Antibody Fv design against a bacterial maturase

An exposed tryptophan, set where a loop meets a helix, marks one edge of the site on this target, a bacterial maturase or possibly one domain of it. The rest of the site is mostly helical and mixes aromatic side chains with arginines, lysines and an aspartate. All structures and outcomes here are computed, and none has been checked by experiment.

Target sequence: MKRRTSRQKYRASLANFRVWSKENRNLPLRLLFGKLNSKLHGYYNYYGLRFNSKSLWDFLYQVERILFKWINSRSQKKSYNWKGFKQLLEEFKVPRPRIAANF

Starting Fv: VH: QVQLVQSGGGVVQPRRSLRLSCAASGFTFSDYDMHWVRQAPGKGLEWVAVIFYNGSEKYYADSVKGRFTVSRDNSKNTLYLQMNSLRAEDTSVYYCAREGDYDEDTDTYINGLDTWGQGTLVTVSS VL: QPVLTQPPSASGSPGQRVTISCSGSSSNIGGYFVNWYQQLPGTAPKLLIYSDDDRPSGVPDRFSGSKSGTSASLAISGLQSEDEAVYYCAARDLDMPNSFVFGGGTKLTVL

Predicted starting complex, target first:
């Protein structure tokens, strides 16, 4: 019951992010990543407390893949390979979930 | 209907090469990341390789790195696995598989390997 | 590479409920969704459960998934003879998130 509600919210969040990425892919990168970072902080803060925080890594992975796709679909703008894109995420300090202790 | 049809397997001697093919139909092939997964006789599944939707990135299991190359031709809706320097331990059924993505028509988001080919047996023996 | 641990076998009688465990680590199951695959004898694997507990279209609701910490479980209720198969868990891993790691598989026998 509660797990199904969390699934609906996860799916809706990704669908909304996909639409947002498509519509905003041509923003200057500083603005694009500023808005991305706000969305990720909001997601981690809202759902991290309500859902087991361990699924947040899957959300971040999917967000990165969605954005990678749309940034590389931009006409007459720089395309990035995955390494270059990950460097972009580091440059703009894209927030990450906390990594659980291994053991 | 989403379908992956494989070909190109067979019996080969060690240190020889073989190329596997996986033909896609029923979906926009260039939108999906594609994987190879293998299964040695009587054993479990082992992930082998992935190639991104646009061919830009390729990743490999350590057991095949440097010997296998994944590729795709999006104009032909075909995924390939070039296997060089084959060893006896490469003997397996090789599966191609599509990684799920968002499907606007069904409003679903599947993050696993949602479609698999029928499998192709590769036997490496002297 | 991290290895997900499953019991090698499980069994149940028709109509019963059986569970299959999958144990991983904080770098895989602890941070990523778990998927389950069913492999009927002589066939390719089929996606059975994704995102820990979601079912693809066509998978009966007697199949259910759950996750707690670094462990996951597949439950099959109302066991039927056609459920006799090998079941694999899978997840991404932080060390190579573009890939999947698999469990060793659990052979389910329906008595």
């Amino acid at each position: 019951m509660k797990r199904r509600t969390s699934r609906q919210k996860y799916r809706a969040s990704l669908a909304n992010f996909r639409v947002w990425s498509k519509e905003n892919r041509n923003l200057p990168l500083r603005l694009l990543f500023g808005k991305l970072n706000s969305k990720l902080h909001g997601y981690y803060n809202y759902y991290g407390l309500r859902f087991n925080s361990k699924s947040l890594w899957d959300f971040l992975y999917q967000v990165e893949r969605i954005l990678f796709k749309w940034i590389n679909s931009r006409s007459q703008k720089k395309s990035y390979n995955w390494k270059g894109f990950k460097q972009l995420l580091e440059e703009f300090k894209v927030p990450r979930p906390r990594i659980a202790a291994n053991f | 209907q989403v379908q992956l049809v494989q070909s190109g397997g067979g019996v080969v001697q060690p240190r020889r090469s073989l190329r596997l093919s996986c033909a896609a139909s029923g979906f926009t092939f260039s939108d999906y990341d594609m994987h190879w997964v293998r299964q040695a006789p009587g054993k479990g599944l082992e992930w082998v390789a992935v190639i991104f939707y646009n061919g830009s990135e390729k990743y490999y299991a350590d057991s095949v790195k440097g010997r296998f190359t994944v590729s795709r031709d999006n104009s032909k809706n075909t995924l390939y696995l070039q296997m060089n320097s084959l060893r006896a331990e490469d003997t397996s059924v090789y599966y191609c598989a599509r990684e799920g993505d968002y499907d606007e028509d069904t409003d679903t988001y599947i993050n696993g390997l949602d479609t698999w080919g029928q499998g192709t047996l590769v036997t490496v023996s002297s | 590479q991290p290895v997900l641990t499953q019991p090698p076998s499980a069994s149940g009688s028709p109509g019963q409920r059986v569970t299959i465990s999958c144990s991983g680590s904080s770098s895989n199951i602890g941070g990523y969704f778990v998927n389950w695959y069913q492999q009927l004898p002589g066939t390719a694997p089929k996606l059975l459960i994704y995102s820990d507990d979601d079912r693809p279209s066509g998978v009966p609701d007697r199949f259910s998934g759950s996750k707690s910490g670094t462990s996951a479980s597949l439950a099959i209720s109302g066991l039927q003879s056609e459920d006799e198969a090998v079941y694999y868990c899978a997840a991404r891993d932080l060390d190579m998130p573009n890939s999947f790691v698999f469990g060793g598989g659990t052979k389910l026998t329906v008595l």

Numbering is sequential along each chain and follows no antibody scheme. Residues marked heavy or light belong to the Fv, and all others to the target. Each round modifies the best design so far, called the reference, and is compared with it.

Round 1 swaps heavy Phe52 to Tyr and light Gly30 to Lys, and the pair ranks far worse. In the reference, heavy Phe52 in CDR-H2 nestles among target Arg65, Phe68 and the exposed tryptophan, Trp82, while light Gly30 in CDR-L1 just brushes Lys54. The variant cannot be placed reliably. A hydroxyl may fit poorly among the rings, or the new lysine may be repelled by Lys54, but the effects cannot be separated.

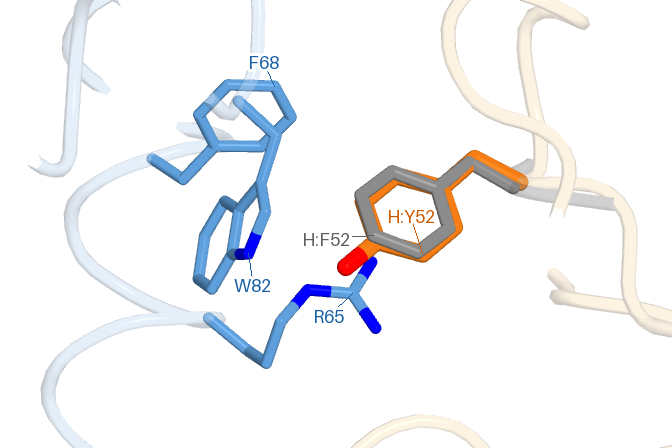
Heavy Phe52 to Tyr, overlaid on the reference pose by target Arg65, Phe68 and Trp82, with the old side chain gray, the new one orange and target residues blue. In every panel, a dashed line is a polar contact in that particular model; the description keeps to bonds found in a majority of the models.

Round 2 swaps light Ser51 to Asp, which is expected to hurt. This CDR-L2 serine has no consistent partner and the variant's pose is uncertain, so the contacts do not explain the result.

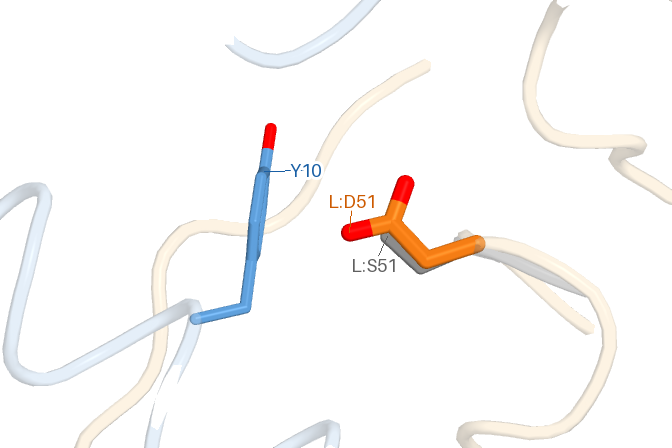
Light Ser51 to Asp, overlaid on the reference pose near target Tyr10.

Round 3, heavy Tyr59 to Met, ranks better and becomes the reference. The CDR-H2 tyrosine only grazes target Trp82, whereas methionine settles against it, plausibly because a flexible nonpolar chain adapts well to the indole ring. Light Arg92 also gains a salt bridge to Asp58, although heavy Glu57 loses its hydrogen bond to the Trp82 backbone and heavy Tyr102 leaves Ala15.

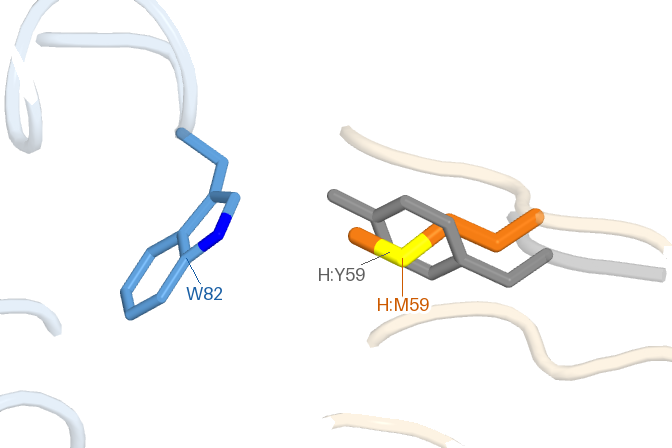
Heavy Tyr59 to Met beside target Trp82.

Round 4 combines light Asp54 to Glu with light Pro97 to Tyr, and the predicted effect is strongly negative. Light Asp54 in CDR-L2 pairs with target Arg7 and Arg11, and light Pro97 in CDR-L3 rests against Tyr61. No dependable pose emerges after the swaps. Glutamate keeps the charge, so its extra length, the bulky replacement for proline, or both may be responsible.

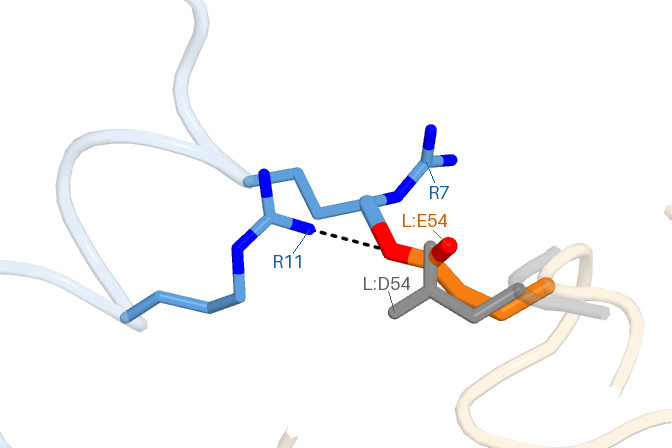
Light Asp54 to Glu with target Arg7 and Arg11.

In round 5, light Phe33 to Met is expected to enhance affinity, and it is carried forward. Both versions of this CDR-L1 residue lie against target Tyr10, Ser55 and Asp58 and make a backbone hydrogen bond to Asp58. Elsewhere, heavy Tyr109 trades its packing against Gln62 for Arg18. Methionine may fit the same space more easily, but the unchanged local contacts give no clear reason.

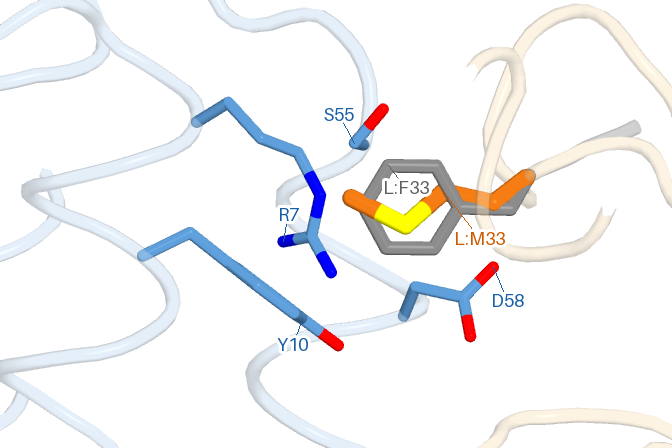
Light Phe33 to Met among target Arg7, Tyr10, Ser55 and Asp58.

Round 6 swaps heavy Tyr53 to Phe and heavy Tyr109 to Asp, and is inferior by the score. Heavy Phe53 in CDR-H2 retains the contacts with target Phe68 and Lys69. In CDR-H3, heavy Asp109 forms a salt bridge to Arg18 but gives up the ring's packing against Leu14, Arg18 and Ile66. That lost nonpolar surface seems the likelier cost, though neither swap is tested alone.

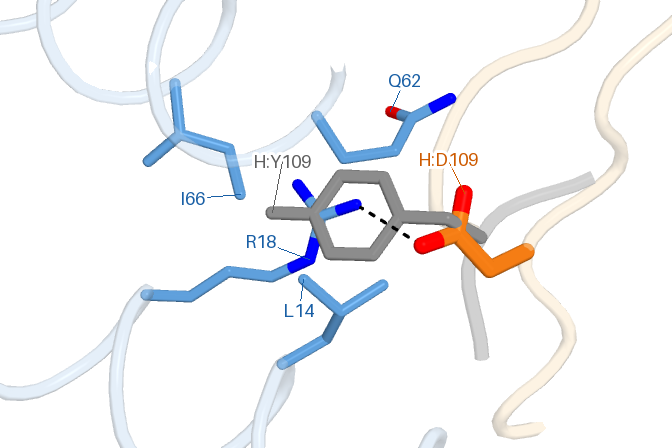
Heavy Tyr109 to Asp with target Leu14, Arg18, Gln62 and Ile66.

Round 7 shortens heavy Glu57 to Asp, with a positive predicted effect, and the swap is kept. In CDR-H2, glutamate simply leans on target Trp82. Aspartate also meets Asn81 and restores the hydrogen bond to the Trp82 backbone, suggesting that the shorter chain positions its carboxylate better. Light Asp53 and light Asn98 gain packing against Arg7 and Tyr61, respectively.

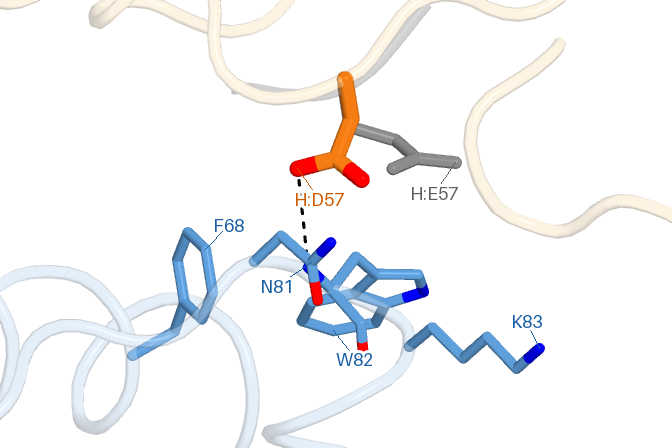
Heavy Glu57 to Asp near target Phe68, Asn81, Trp82 and Lys83.

Round 8, heavy Tyr102 to Arg, is expected to hurt badly. The CDR-H3 tyrosine lies along target Arg18, and the variant has no trustworthy pose. A ring is a good neighbor for arginine, whereas another positive charge would probably be repelled.

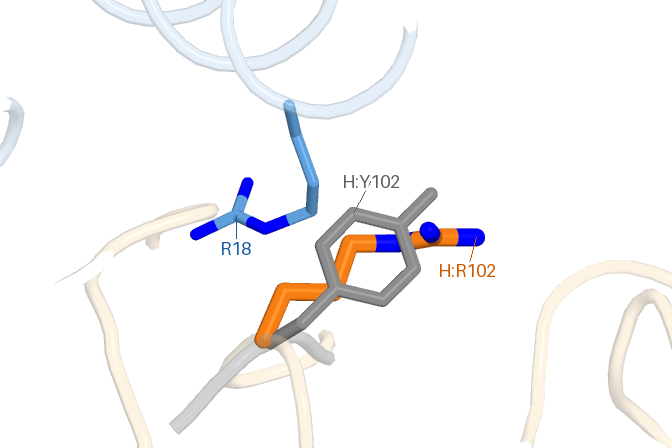
Heavy Tyr102 to Arg beside target Arg18.

Round 9 swaps light Tyr32 to Ile and ranks far worse. This CDR-L1 tyrosine covers target Trp57 and Asp58, and without it the complex is not modelled with confidence. Branched isoleucine presumably cannot reproduce the broad, flat face of the ring.

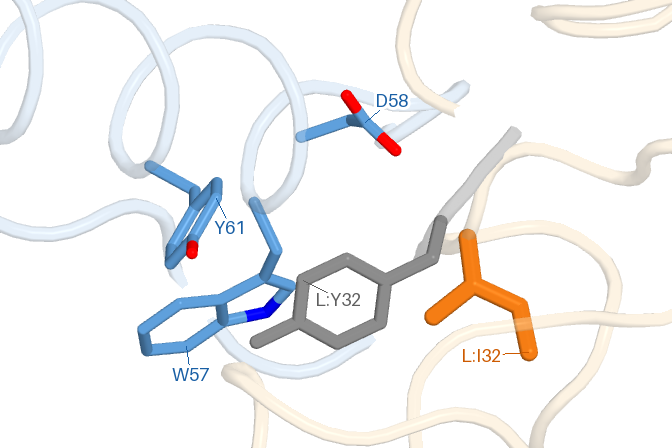
Light Tyr32 to Ile, overlaid on the reference pose by target Trp57, Asp58 and Tyr61.

In round 10, heavy Ser56 to Arg ranks about level with the reference and is not adopted. The CDR-H2 serine only skims target Phe68 and Asn81, while arginine reaches the Tyr80 backbone with a hydrogen bond. Light Asn98 loses its packing against Tyr61, which may offset the gain.

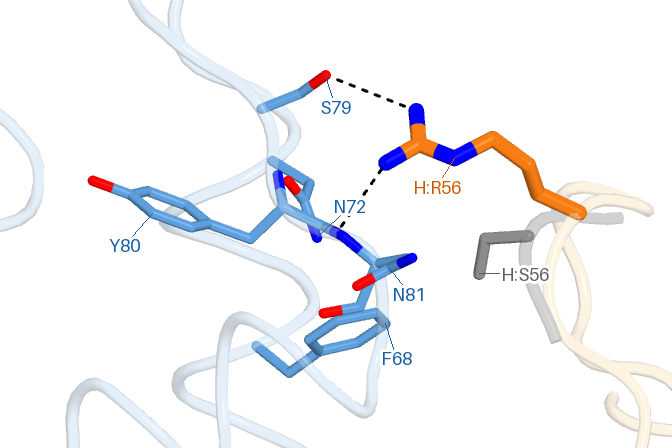
Heavy Ser56 to Arg near target Phe68, Tyr80 and Asn81.

Round 11 joins heavy Asn54 to Arg with heavy Met59 to Phe. The result is superior by the score, and both swaps enter the reference. Heavy Asn54 in CDR-H2 has no regular partner, but arginine extends along target Asn72 and hydrogen-bonds to the Tyr80 backbone. Heavy Phe59 keeps the contact with Trp82, and light Asn98 loses its hydrogen bond to Tyr61. Arginine's reach is an appealing explanation, but the credit belongs to the pair.

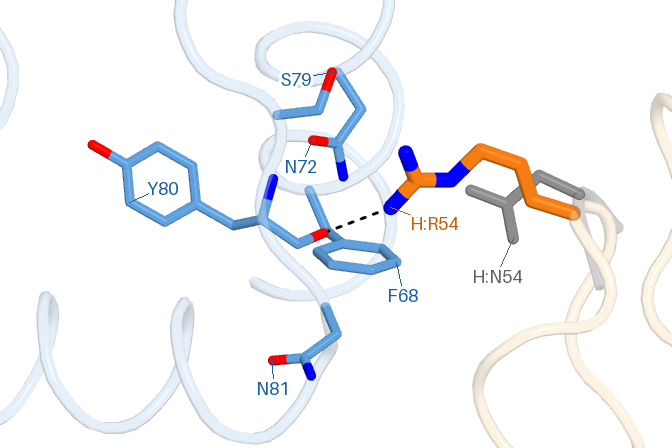
Heavy Asn54 to Arg near target Asn72, Ser79, Tyr80 and Asn81.

Round 12 swaps heavy Asp33 to Asn and heavy Tyr53 to Arg, which together are expected to reduce affinity. Neutralizing heavy Asp33 in CDR-H1 turns its salt bridge with target Arg65 into a glancing contact. Heavy Arg53 still meets Lys69 but leaves Phe68, and Lys69 loses its bonds to heavy Asp31 and heavy Asp101. Both swaps make the Fv more positive opposite a basic helix, a plausible mismatch.

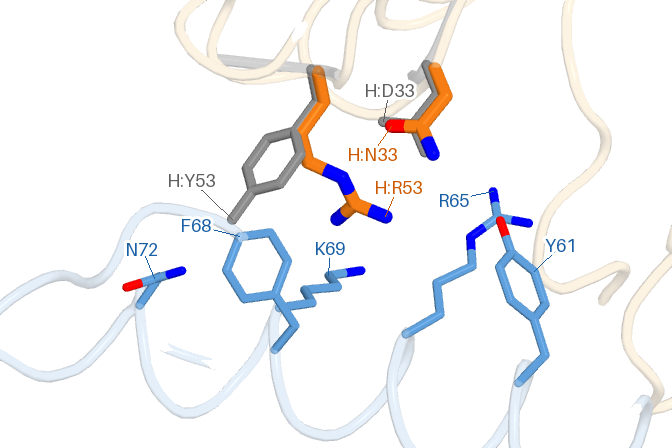
Heavy Tyr53 to Arg and heavy Asp33 to Asn with target Tyr61, Arg65, Phe68 and Lys69.

For round 13, heavy Asn111 to Phe, the predicted effect is sharply negative. The CDR-H3 asparagine hydrogen-bonds to target Asp58, and the variant finds no convincing placement. Phenylalanine cannot make that bond and may also crowd the carboxylate.

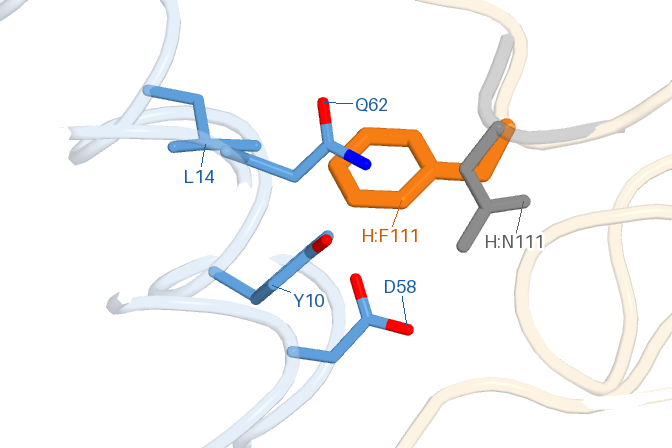
Heavy Asn111 to Phe, overlaid on the reference pose by target Tyr10, Leu14, Asp58 and Gln62.

Round 14 swaps heavy Phe52 to Trp and heavy Gly100 to Glu, and is far inferior by the score. The larger ring keeps target Phe68 and Trp82 and adds Arg65, while heavy position 100 in CDR-H3 has no stable partner either way. However, the hydrogen bonds from heavy Asp31 to Lys69 and heavy Asn111 to Asp58 disappear. Added bulk at either position may disturb the neighboring loops.

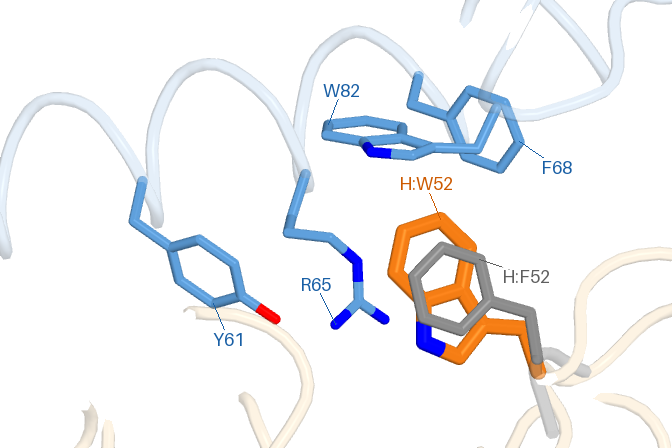
Heavy Phe52 to Trp among target Tyr61, Arg65, Phe68 and Trp82.

Round 15 applies heavy Tyr102 to Arg to the current reference, and it again ranks far worse. The new arginine stays against target Arg18, putting like charges close together and supporting the repulsion inferred earlier. The Fv shifts, and Lys69 loses its contacts with heavy Asp31, heavy Tyr53 and heavy Asp101.

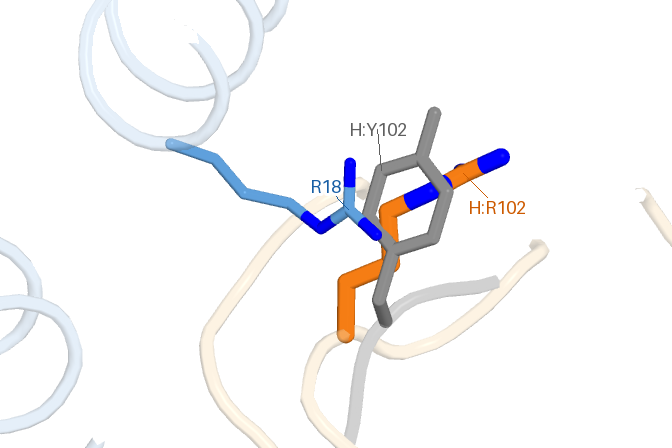
Heavy Tyr102 to Arg with target Arg18.

Round 16 returns heavy Phe59 to Met and swaps heavy Tyr102 to Thr, a combination expected to reduce affinity greatly. Threonine hydrogen-bonds to target Arg18 in place of the ring contact, but the pose moves, heavy Met59 is parted from Trp82, and heavy Tyr109 comes off Arg18. Since methionine is accommodated in earlier references, suspicion falls on the threonine, without proof.

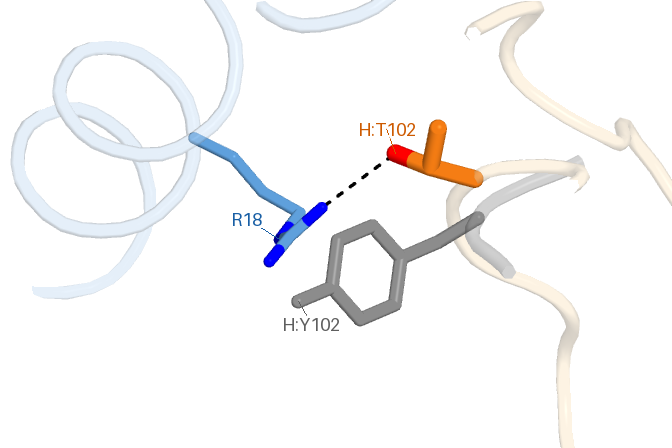
Heavy Tyr102 to Thr beside target Arg18.

Round 17, light Arg92 to Asn, is expected to hurt severely. The CDR-L3 arginine lies against target Tyr61, whereas asparagine, probably too short, makes no lasting contact. The Fv repositions, and heavy-chain contacts with Lys69, Tyr80 and Arg18 are lost as well.

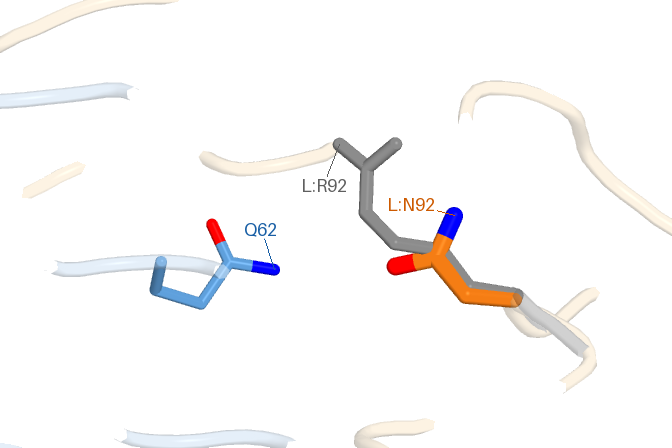
Light Arg92 to Asn near target Gln62, with the reference Fv overlaid on the variant's pose.

Round 18 swaps heavy Arg54 to Asp and ranks far worse. Arginine engages target Asn72 and the Tyr80 backbone, while the variant's placement is unreliable. Aspartate is shorter and cannot donate a hydrogen bond to a backbone carbonyl. Similarly sized asparagine is tolerated earlier, so the negative charge may be a liability in itself.

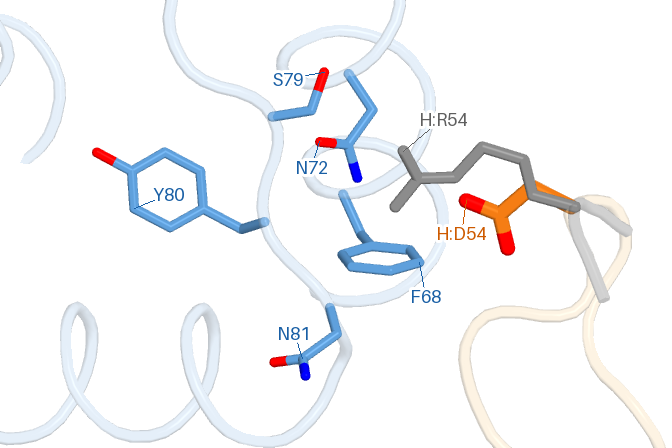
Heavy Arg54 to Asp, overlaid on the reference pose by target Asn72, Ser79, Tyr80 and Asn81.

The best design is the one from round 11, which ranks far better than the start and has a confidently predicted interface. It carries heavy Asn54 to Arg, heavy Glu57 to Asp, heavy Tyr59 to Phe (by way of methionine) and light Phe33 to Met.

Final Fv: VH: QVQLVQSGGGVVQPRRSLRLSCAASGFTFSDYDMHWVRQAPGKGLEWVAVIFYRGSDKFYADSVKGRFTVSRDNSKNTLYLQMNSLRAEDTSVYYCAREGDYDEDTDTYINGLDTWGQGTLVTVSS VL: QPVLTQPPSASGSPGQRVTISCSGSSSNIGGYMVNWYQQLPGTAPKLLIYSDDDRPSGVPDRFSGSKSGTSASLAISGLQSEDEAVYYCAARDLDMPNSFVFGGGTKLTVL

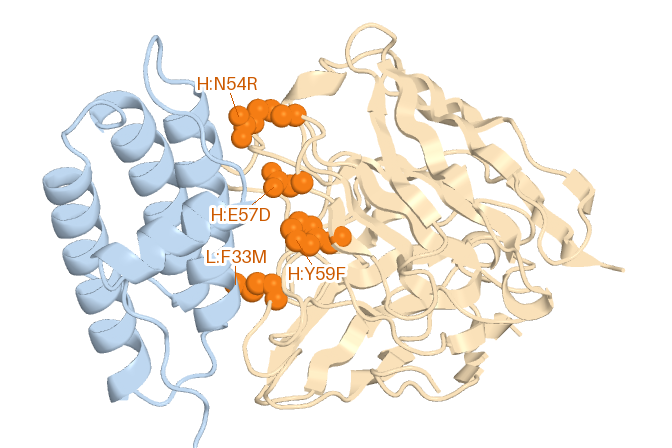
The final complex, with the target pale blue, the Fv pale orange and side chains that differ from the start as orange spheres.

Around target Phe68 and Trp82, the predictions favor a close-fitting CDR-H2: rings at heavy 52 and 53, a short acid at heavy 57, and a nonpolar side chain at heavy 59, best as phenylalanine together with arginine at heavy 54. Across the basic surface they favor keeping the acids, with heavy Asp33 and heavy Asp101 facing Arg65 and Lys69, and light Asp53 and light Asp54 facing the Arg7 and Arg11 patch. Arg18 appears better served by tyrosines at heavy 102 and 109 than by small polar partners. Around Trp57, Asp58 and Tyr61, the preferred set is an aromatic at light 32, methionine at light 33, a long arginine at light 92 and a small hydrogen-bond donor at heavy 111.

The predictions disfavor positive charge next to Arg18, an acid at heavy 54 or light 51, and loss of the ring at light 32 or heavy 102. On the weaker evidence of paired swaps, they also discourage enlarging heavy Phe52 or making the Fv more positive opposite Arg65 and Lys69. A new salt bridge or hydrogen bond does not by itself predict a better design, especially when it displaces a well-placed ring.